# Design review: a nanobody against a PRC-barrel protein

The target is a PRC-barrel domain-containing protein from Methanobacteriales.

Target sequence: MRIVEEMVGKEVLDSSAKVIGKVKDVEVDIESQAIESLVLGKGGISEGLGLSKGETIVPYEMVKKIGDKILLKGPEE

Starting nanobody, numbered sequentially along the chain: QVQLQESGGGLVQAGGSLRLSCAASGRTDILNFMGWFRQAPGKEREFVAAVYLPRDTTYYADSVKGRFTISRDNAKNTVFLQMNSLKPEDTAVYYCAGVENPIFTPSEDSVDYWGKGTQVTVSS

Folding the sequences together gives this model.
Amino acid sequence: MRIVEEMVGKEVLDSSAKVIGKVKDVEVDIESQAIESLVLGKGGISEGLGLSKGETIVPYEMVKKIGDKILLKGPEE
Amino acid sequence: QVQLQESGGGLVQAGGSLRLSCAASGRTDILNFMGWFRQAPGKEREFVAAVYLPRDTTYYADSVKGRFTISRDNAKNTVFLQMNSLKPEDTAVYYCAGVENPIFTPSEDSVDYWGKGTQVTVSS
């Protein structure tokens, strides 16, 4: 499995199926060889429309399922 | 429910260093992130650095990477910002921030709790 091919560009959904953004990058701790976080852009053409400069940080432990989209855990999971 | 108290600001020459502290009290167990924002006169409050408290994972704005380090003490209720190689552009009021949501967009709208701020002035 190639992480960039399987993760970058996928939409990320919260537990209410709301699109939070698209995976722009993946942070990995090299020494532990573990994925630490997903870094999301605001997604699509609207990245310019969002005008906010912050990227969304999703700790990898918040990921529930990876399919065609990435689903996140709910508040109590 | 959470109170944040900053300290450590001051006046420093360019190239110098400062260390800010933020003590959290109250229901600190509900926080998932703690971190720092800053606001220069006439500008919007901007993200500086944050720590994801459950895993101690750190995140930095591009403008401060390699110069600033965020850390915690062993008591887990105090967060520090070590600021090295300071530039005049770093002059701002620095605010401690607390965030309940484990998914964090570094904007002031995502912050649930603010400290009162501490002034950092970097002279050339």
């Amino acid at each position: 499995m190639r992480i960039v091919e399987e993760m970058v560009g996928k939409e990320v959904l919260d537990s209410s199926a709301k699109v939070i953004g698209k995976v722009k990058d993946v942070e990995v701790d090299i020494e532990s060889q573990a994925i630490e976080s997903l870094v999301l852009g605001k997604g699509g053409i609207s990245e310019g429309l969002g005008l906010s400069k912050g990227e969304t940080i999703v700790p990898y432990e918040m990921v529930k399922k990876i399919g065609d989209k990435i689903l996140l855990k709910g508040p109590e999971e | 429910q959470v109170q944040l108290q900053e300290s450590g600001g001051g006046l420093v020459q360019a190239g110098g260093s400062l260390r800010l502290s933020c003590a959290a009290s109250g229901r600190t167990d509900i926080l998932n992130f703690m971190g720092w924002f800053r606001q220069a006169p006439g500008k919007e409050r901007e993200f500086v650095a944050a720590v994801y408290l459950p895993r101690d994972t750190t995140y930095y704005a591009d403008s401060v990477k390699g110069r600033f380090t965020i850390s915690r003490d062993n008591a887990k209720n105090t967060v520090f910002l070590q600021m090295n190689s300071l530039k005049p552009e770093d002059t701002a009021v620095y605010y401690c921030a607390g965030v309940e949501n484990p998914i964090f967009t570094p904007s002031e709208d995502s912050v649930d709790y603010w400290g009162k701020g501490t002034q950092v002035t970097v002279s050339s």

All structures here are computed, and every verdict on whether a substitution helps, hurts or preserves binding is a prediction rather than a measurement.

## CDR2 and CDR3 around the target's Glu61 and Met62

The first variant, Y52H + T57V in CDR2, is predicted to bind more weakly than the starting design. The binder's Tyr52 lies against the target's Pro59 and Glu61 and hydrogen-bonds to the glutamate. The shorter histidine keeps only the proline contact, and the binder's Arg55 also loses its salt bridge to Glu61. Val57 meets the target's Glu36 as threonine did, while CDR3 contacts rearrange. The loss of polar partners for Glu61 is a plausible cause, though the substitutions are not separated.

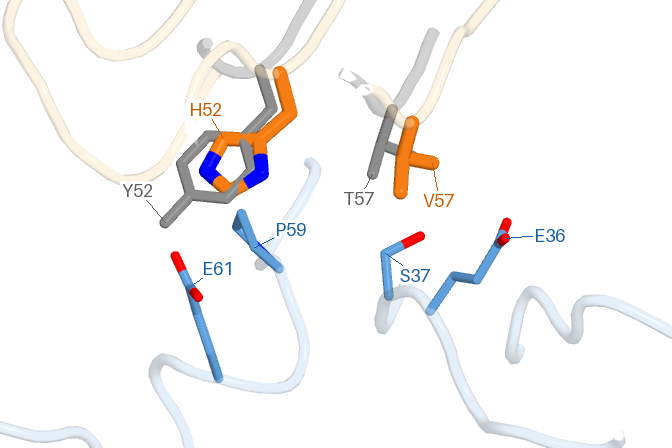
Y52H + T57V near the target's Glu36, Ser37, Pro59 and Glu61, with old side chains in gray, new ones in orange and target residues in blue. Each close-up shows one of several predicted models, with close polar atoms joined by dashes; the text goes by what most predictions agree on, which may be fewer bonds.

With P102L in CDR3, the modelled interaction gets weaker. Pro102 rests against the target's Met62, whereas the leucine variant cannot be placed reliably on the target. Proline restricts the backbone, so it may hold the loop in a shape that another hydrophobic residue cannot maintain.

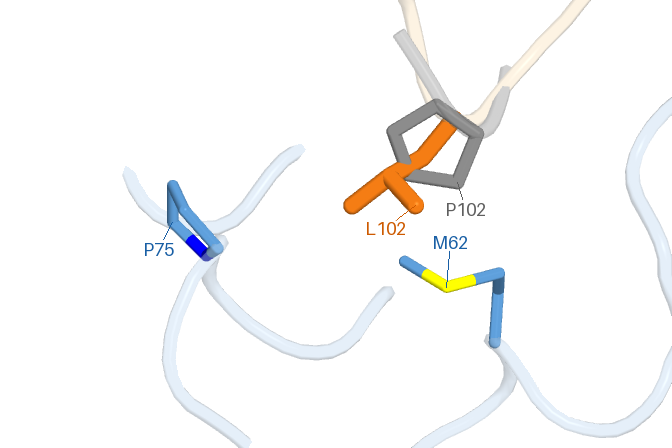
P102L with the target's Met62 and Pro75.

T105S, also in CDR3, leaves predicted binding about the same and is not adopted. Serine preserves threonine's hydrogen bond to the target's Thr56 and adds one to the backbone of Glu55. The shared hydroxyl appears to matter more than threonine's methyl group.

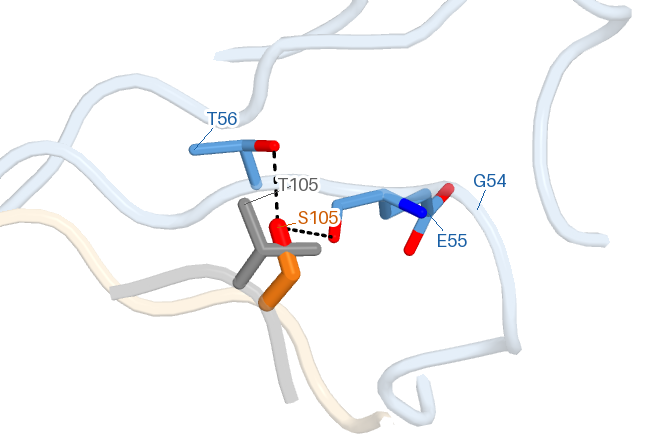
T105S with the target's Gly54, Glu55 and Thr56.

P54D + P102T is predicted to weaken binding. In the starting design, Pro54 of CDR2 only grazes the target's Glu61, and Pro102 contacts Met62. The variant has no dependable bound model. An aspartate near Glu61 could be repelled, and removing the prolines could loosen both loops, but neither effect can be singled out.

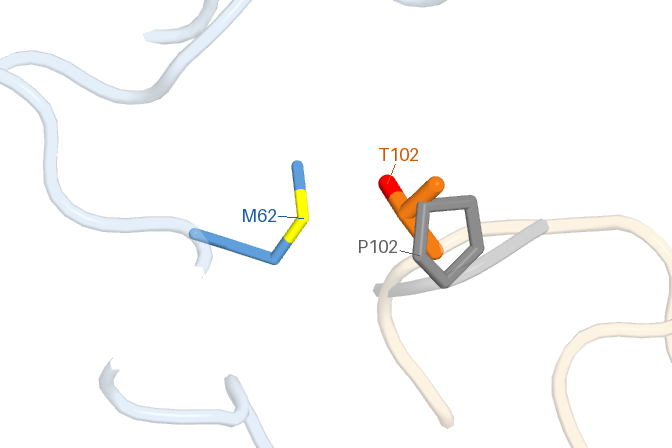
The P102T substitution beside the target's Met62.

The variant Y52T + I103M is also predicted to bind more weakly. It replaces the tyrosine that engages the target's Pro59 and Glu61, along with the CDR3 isoleucine that touches the target's Leu72. Threonine is probably too short to reach Glu61, and methionine is longer and more flexible than isoleucine. The modelled placement is too uncertain to show what either does.

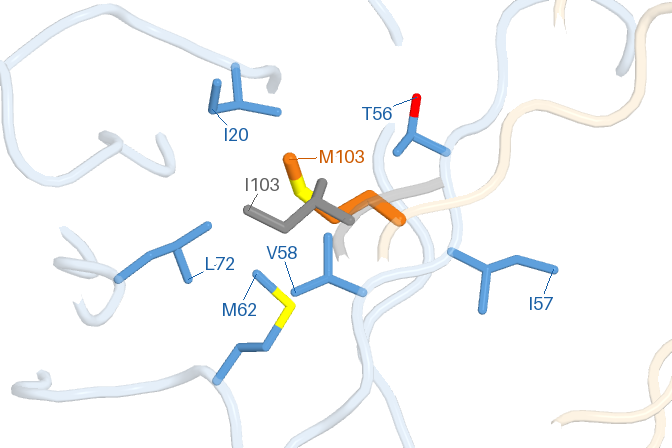
The I103M substitution among the target's Ile20, Thr56, Ile57, Val58, Met62 and Leu72.

I103V is predicted to strengthen binding, and this variant becomes the working design. Where isoleucine touches the target's Leu72, valine sits against the target's Val58. It retains a branched, hydrophobic side chain with one carbon fewer, which may let CDR3 settle more comfortably against the strand carrying Val58.

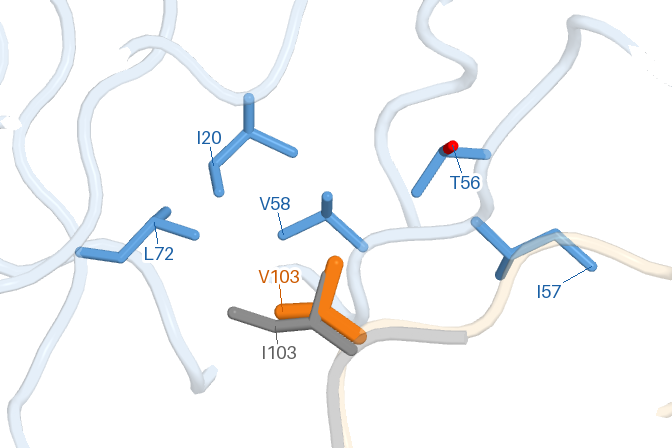
I103V among the target's Ile20, Thr56, Ile57, Val58 and Leu72.

Adding P102Y + F104N makes the modelled interaction much weaker. In the working design, Pro102 contacts the target's Met62, and Phe104 forms a backbone-to-backbone hydrogen bond with the target's Ile57. No trustworthy arrangement emerges for the variant. Asparagine could in principle make the same backbone bond, so an altered loop shape is a reasonable suspicion, without either substitution being clearly responsible.

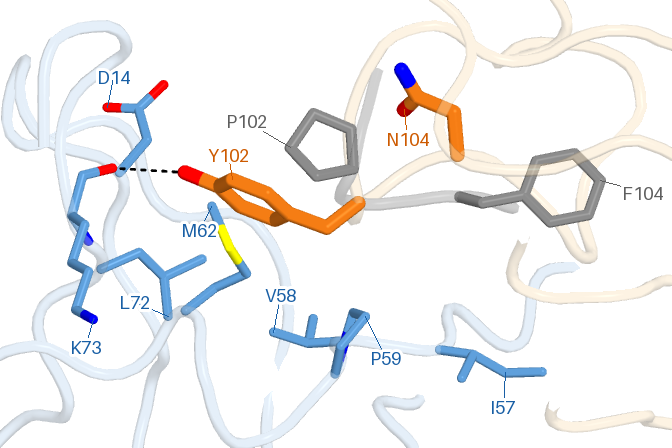
P102Y + F104N with the target's Asp14, Ile57, Val58, Pro59, Met62, Leu72 and Lys73.

## CDR1 and CDR3 beside the target's Ile57 and Pro59

F33L in CDR1 makes no appreciable difference to predicted binding, and the working design keeps its phenylalanine. That ring lies against the target's Ile57 and Pro59, while leucine makes no consistent contact with the target. The ring's direct contacts therefore seem dispensable, at least with a fairly large hydrophobic replacement.

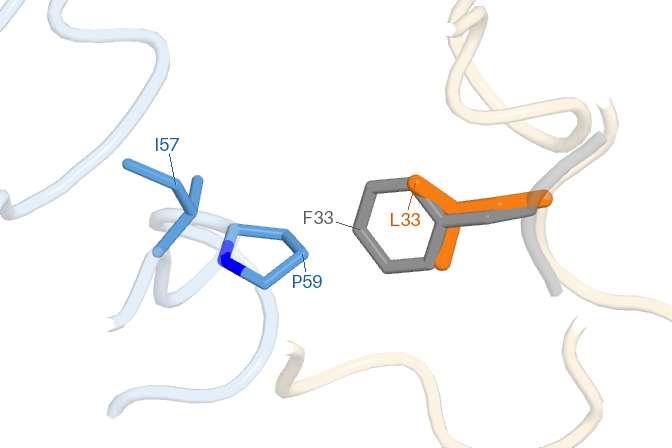
F33L beside the target's Ile57 and Pro59.

F33Y + T57S is predicted to bind more tightly, and both substitutions enter the working design. Tyr33 only brushes the target's Ile57 and Pro59, less closely than phenylalanine did. In CDR2, the binder's Thr57 has only marginal contact with the target's Glu36 by this stage, whereas Ser57 hydrogen-bonds to it. A small hydroxyl donor suits a carboxylate, but the gain belongs to the pair, since neither substitution is tried alone.

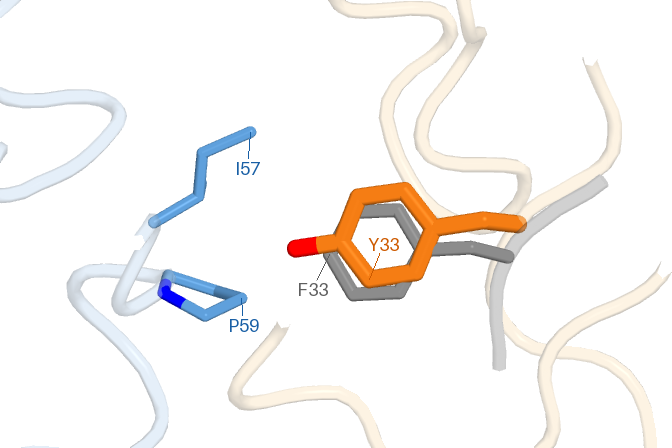
The F33Y substitution beside the target's Ile57 and Pro59.

P102W is predicted to weaken binding greatly. Tryptophan keeps the contact with the target's Met62 and extends to Leu72. Elsewhere, the binder's Asp62 gains contacts with the target's Gly48 and Gly50, including a hydrogen bond to the Gly50 backbone. These additions do not explain the loss. As with the other replacements at position 102, the cost may lie in giving up proline's compact, constrained shape.

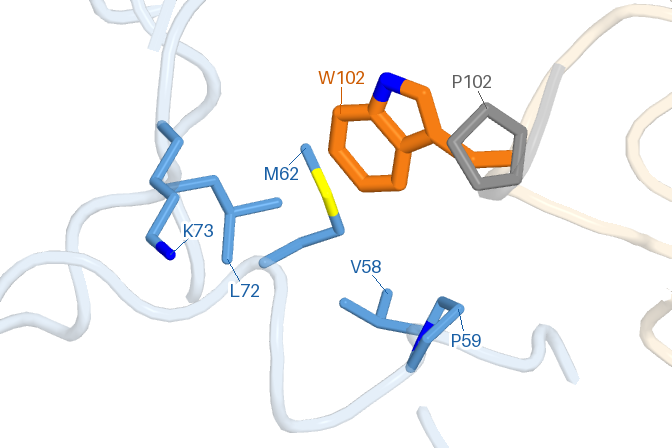
P102W with the target's Val58, Pro59, Met62, Leu72 and Lys73.

With Y33I, the modelled interaction gets weaker. Tyrosine's light touch on the target's Ile57 and Pro59 disappears. The binder's Tyr59 also loses its hydrogen bond to the target's Ser37, and framework residue Phe47 parts from the target's Leu51. Since leucine was tolerated earlier without steady contact, these indirect effects may matter more. Isoleucine branches closer to the backbone and might support neighboring binder residues differently.

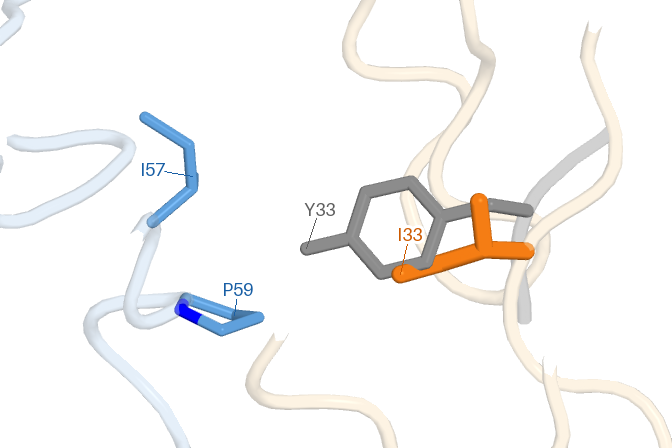
Y33I beside the target's Ile57 and Pro59.

## The target's Leu51–Glu61 stretch and the loops along it

The variant T105D is predicted to bind more weakly. Thr105 sits against the target's Gly54 and hydrogen-bonds to Thr56. Aspartate exchanges these contacts for a salt bridge with the target's Lys42, and the binder's Phe47 again loses the target's Leu51. The charge pair apparently fails to compensate for the missing hydroxyl, consistent with serine being tolerated here.

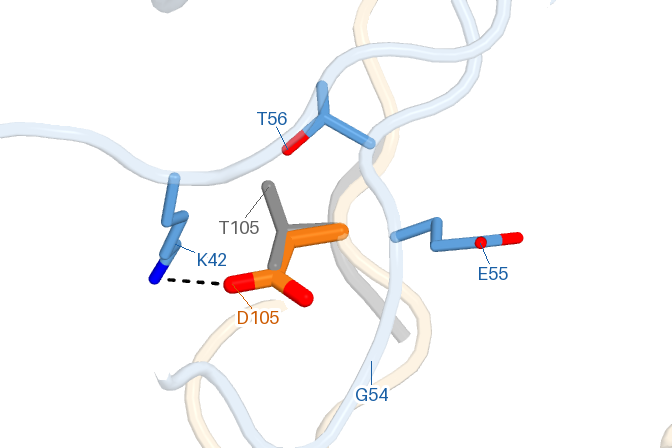
T105D with the target's Lys42, Gly54, Glu55 and Thr56.

V103I + T105I is likewise predicted to weaken binding. Val103 now lightly skirts a mostly hydrophobic target patch that includes Val58, Met62 and Leu72, and isoleucine presses more closely on those residues. Ile105 touches the target's Thr56 but has no hydroxyl to bond with it, and the binder's Phe47 loses the target's Leu51. Both substitutions could contribute, as one reverses an earlier gain and the other removes a hydrogen bond.

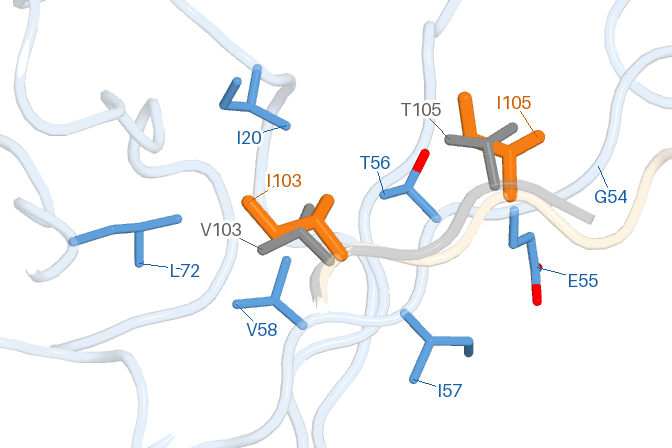
V103I + T105I with the target's Ile20, Gly54, Glu55, Thr56, Ile57, Val58 and Leu72.

Y33S makes the modelled interaction far weaker. Serine has no lasting contact with the target, although the binder's Phe104 gains one with the target's Ile57. Losing tyrosine's faint contacts with Ile57 and Pro59 hardly accounts for so large a drop. Side-chain bulk at position 33 may instead help support the binder's own loops.

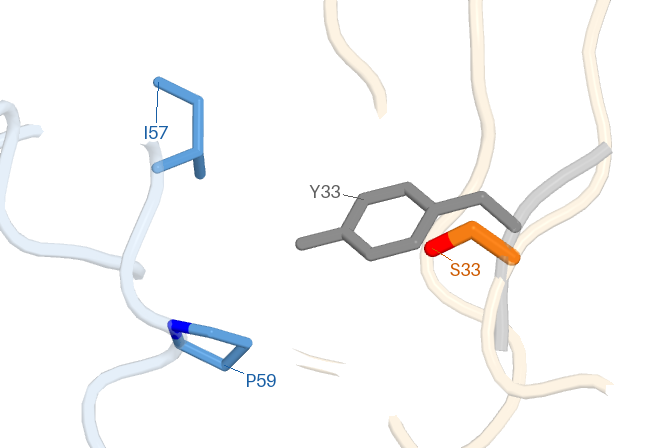
Y33S beside the target's Ile57 and Pro59.

With P106L in CDR3, the nanobody is predicted to bind more tightly, and the substitution joins the working design. Pro106 contacts the target's Leu51. Leu106 instead lies against the target's Glu55 and Ile57 and forms backbone hydrogen bonds with Gly54 and Glu55. Proline lacks an amide hydrogen, so replacing it supplies a backbone donor and more freedom. This probably lets CDR3 extend its pairing along the target strand, with leucine adding nonpolar contact.

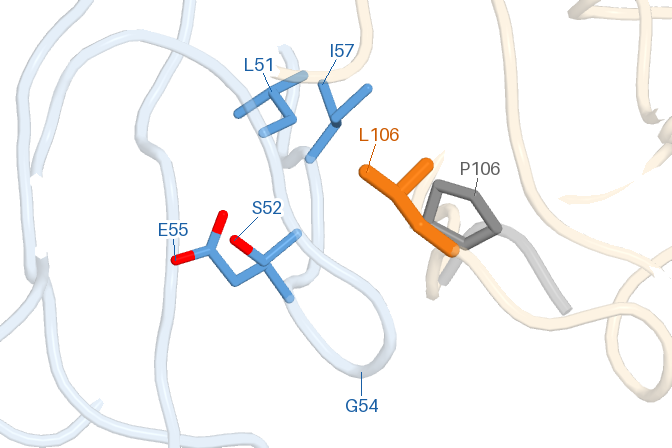
P106L with the target's Leu51, Ser52, Gly54, Glu55 and Ile57.

Y52I + L106I is predicted to bind more weakly than this new working design. Ile52 retains contact with the target's Pro59 but loses Glu61, including the hydrogen bond. Ile106 preserves the backbone bonds to Gly54 and Glu55, while its other contacts move from the target's Glu55 and Ile57 to the Leu51–Lys53 segment. The binder's Tyr59 gains contact with the target's Glu27. The backbone pairing thus survives without leucine, but the pair does not reveal what each substitution costs.

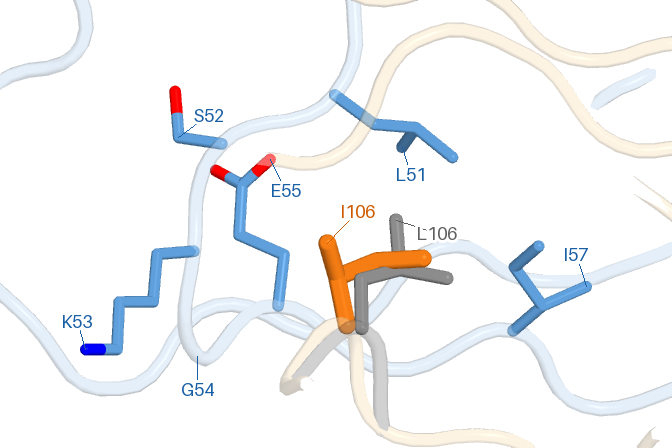
The L106I substitution with the target's Leu51, Ser52, Lys53, Gly54, Glu55 and Ile57.

Y33S, now with Leu106 present, is predicted to weaken binding. Tyr33 rests against the target's Ile57 in this background, and serine makes no stable contact. The penalty is less severe than before, but the result again suggests that a small polar residue is a poor fit.

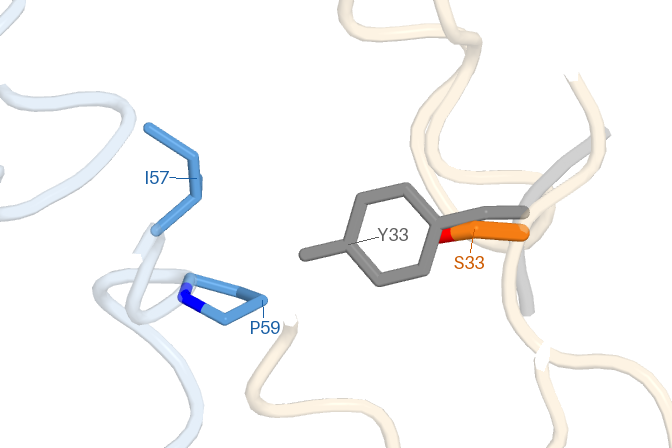
Y33S in the Leu106 background, beside the target's Ile57 and Pro59.

With Y52I alone, the modelled interaction gets weaker. Isoleucine still meets the target's Pro59 but cannot hydrogen-bond to Glu61. The nanobody shifts on the target, and its Tyr59 again reaches the target's Glu27. Y52I could therefore account for the earlier paired loss, leaving the effect of L106I unresolved. Tyrosine seems to suit this site because its ring covers the proline while its hydroxyl reaches the glutamate.

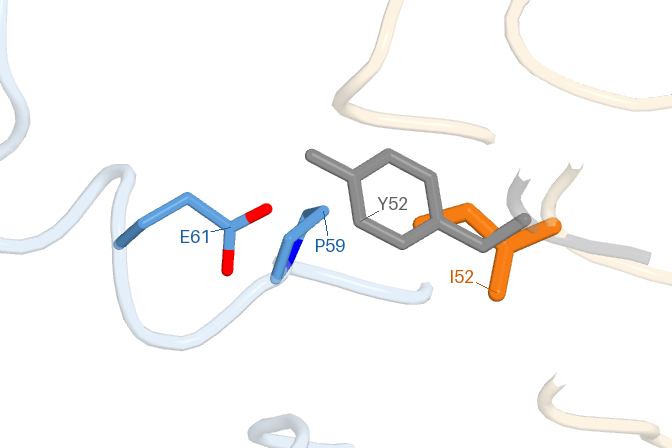
Y52I beside the target's Pro59 and Glu61.

## The interface as a whole

The best design carries F33Y + T57S + I103V + P106L. It is predicted to bind far more tightly than the starting nanobody, with moderate confidence in the modelled interface.

Final sequence: QVQLQESGGGLVQAGGSLRLSCAASGRTDILNYMGWFRQAPGKEREFVAAVYLPRDSTYYADSVKGRFTISRDNAKNTVFLQMNSLKPEDTAVYYCAGVENPVFTLSEDSVDYWGKGTQVTVSS

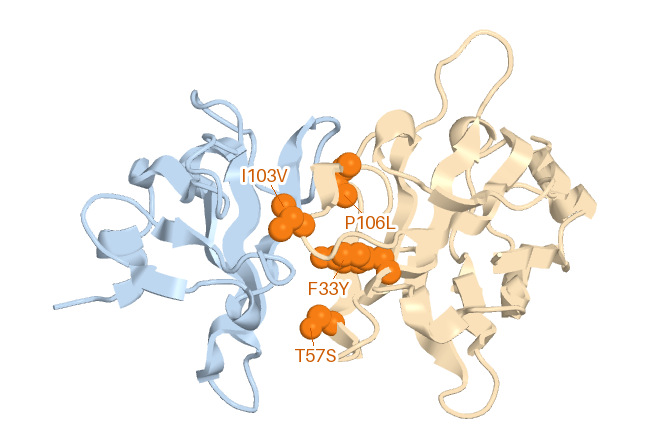
The final complex, with the target in pale blue, the binder in pale orange and side chains that differ from the start as orange spheres.

The predictions favor a CDR3 that pairs its backbone with the target's Gly54–Ile57 strand. Binder Phe104 bonds to Ile57, and Leu106, with the amide hydrogen that proline lacks, bonds to Gly54 and Glu55. Between them, position 105 favors a small hydroxyl residue, threonine or serine, facing the target's Thr56. Valine is preferred over isoleucine at 103, and proline is preferred at 102, against the target's Met62.

In CDR2, the models favor Tyr52 spanning the target's Pro59 and Glu61. The binder's Arg55 forms a salt bridge with Glu61, its Tyr59 engages the target's Ser37 and Ile57, and framework Glu44 pairs with the target's Lys53, although these binder positions were never varied. Position 33 appears to need bulk, with an aromatic ring or leucine tolerated. Tyr33 and Ser57 are supported as an improvement only together, and the Ser57 bond to the target's Glu36 is not among the final model's main contacts.

The predictions argue against replacing Pro102, shortening Tyr52, placing serine or isoleucine at 33, or removing the hydroxyl at 105. Extra contacts alone are a poor guide on this target, since both Trp102 and Asp105 make new ones and are predicted to bind more weakly.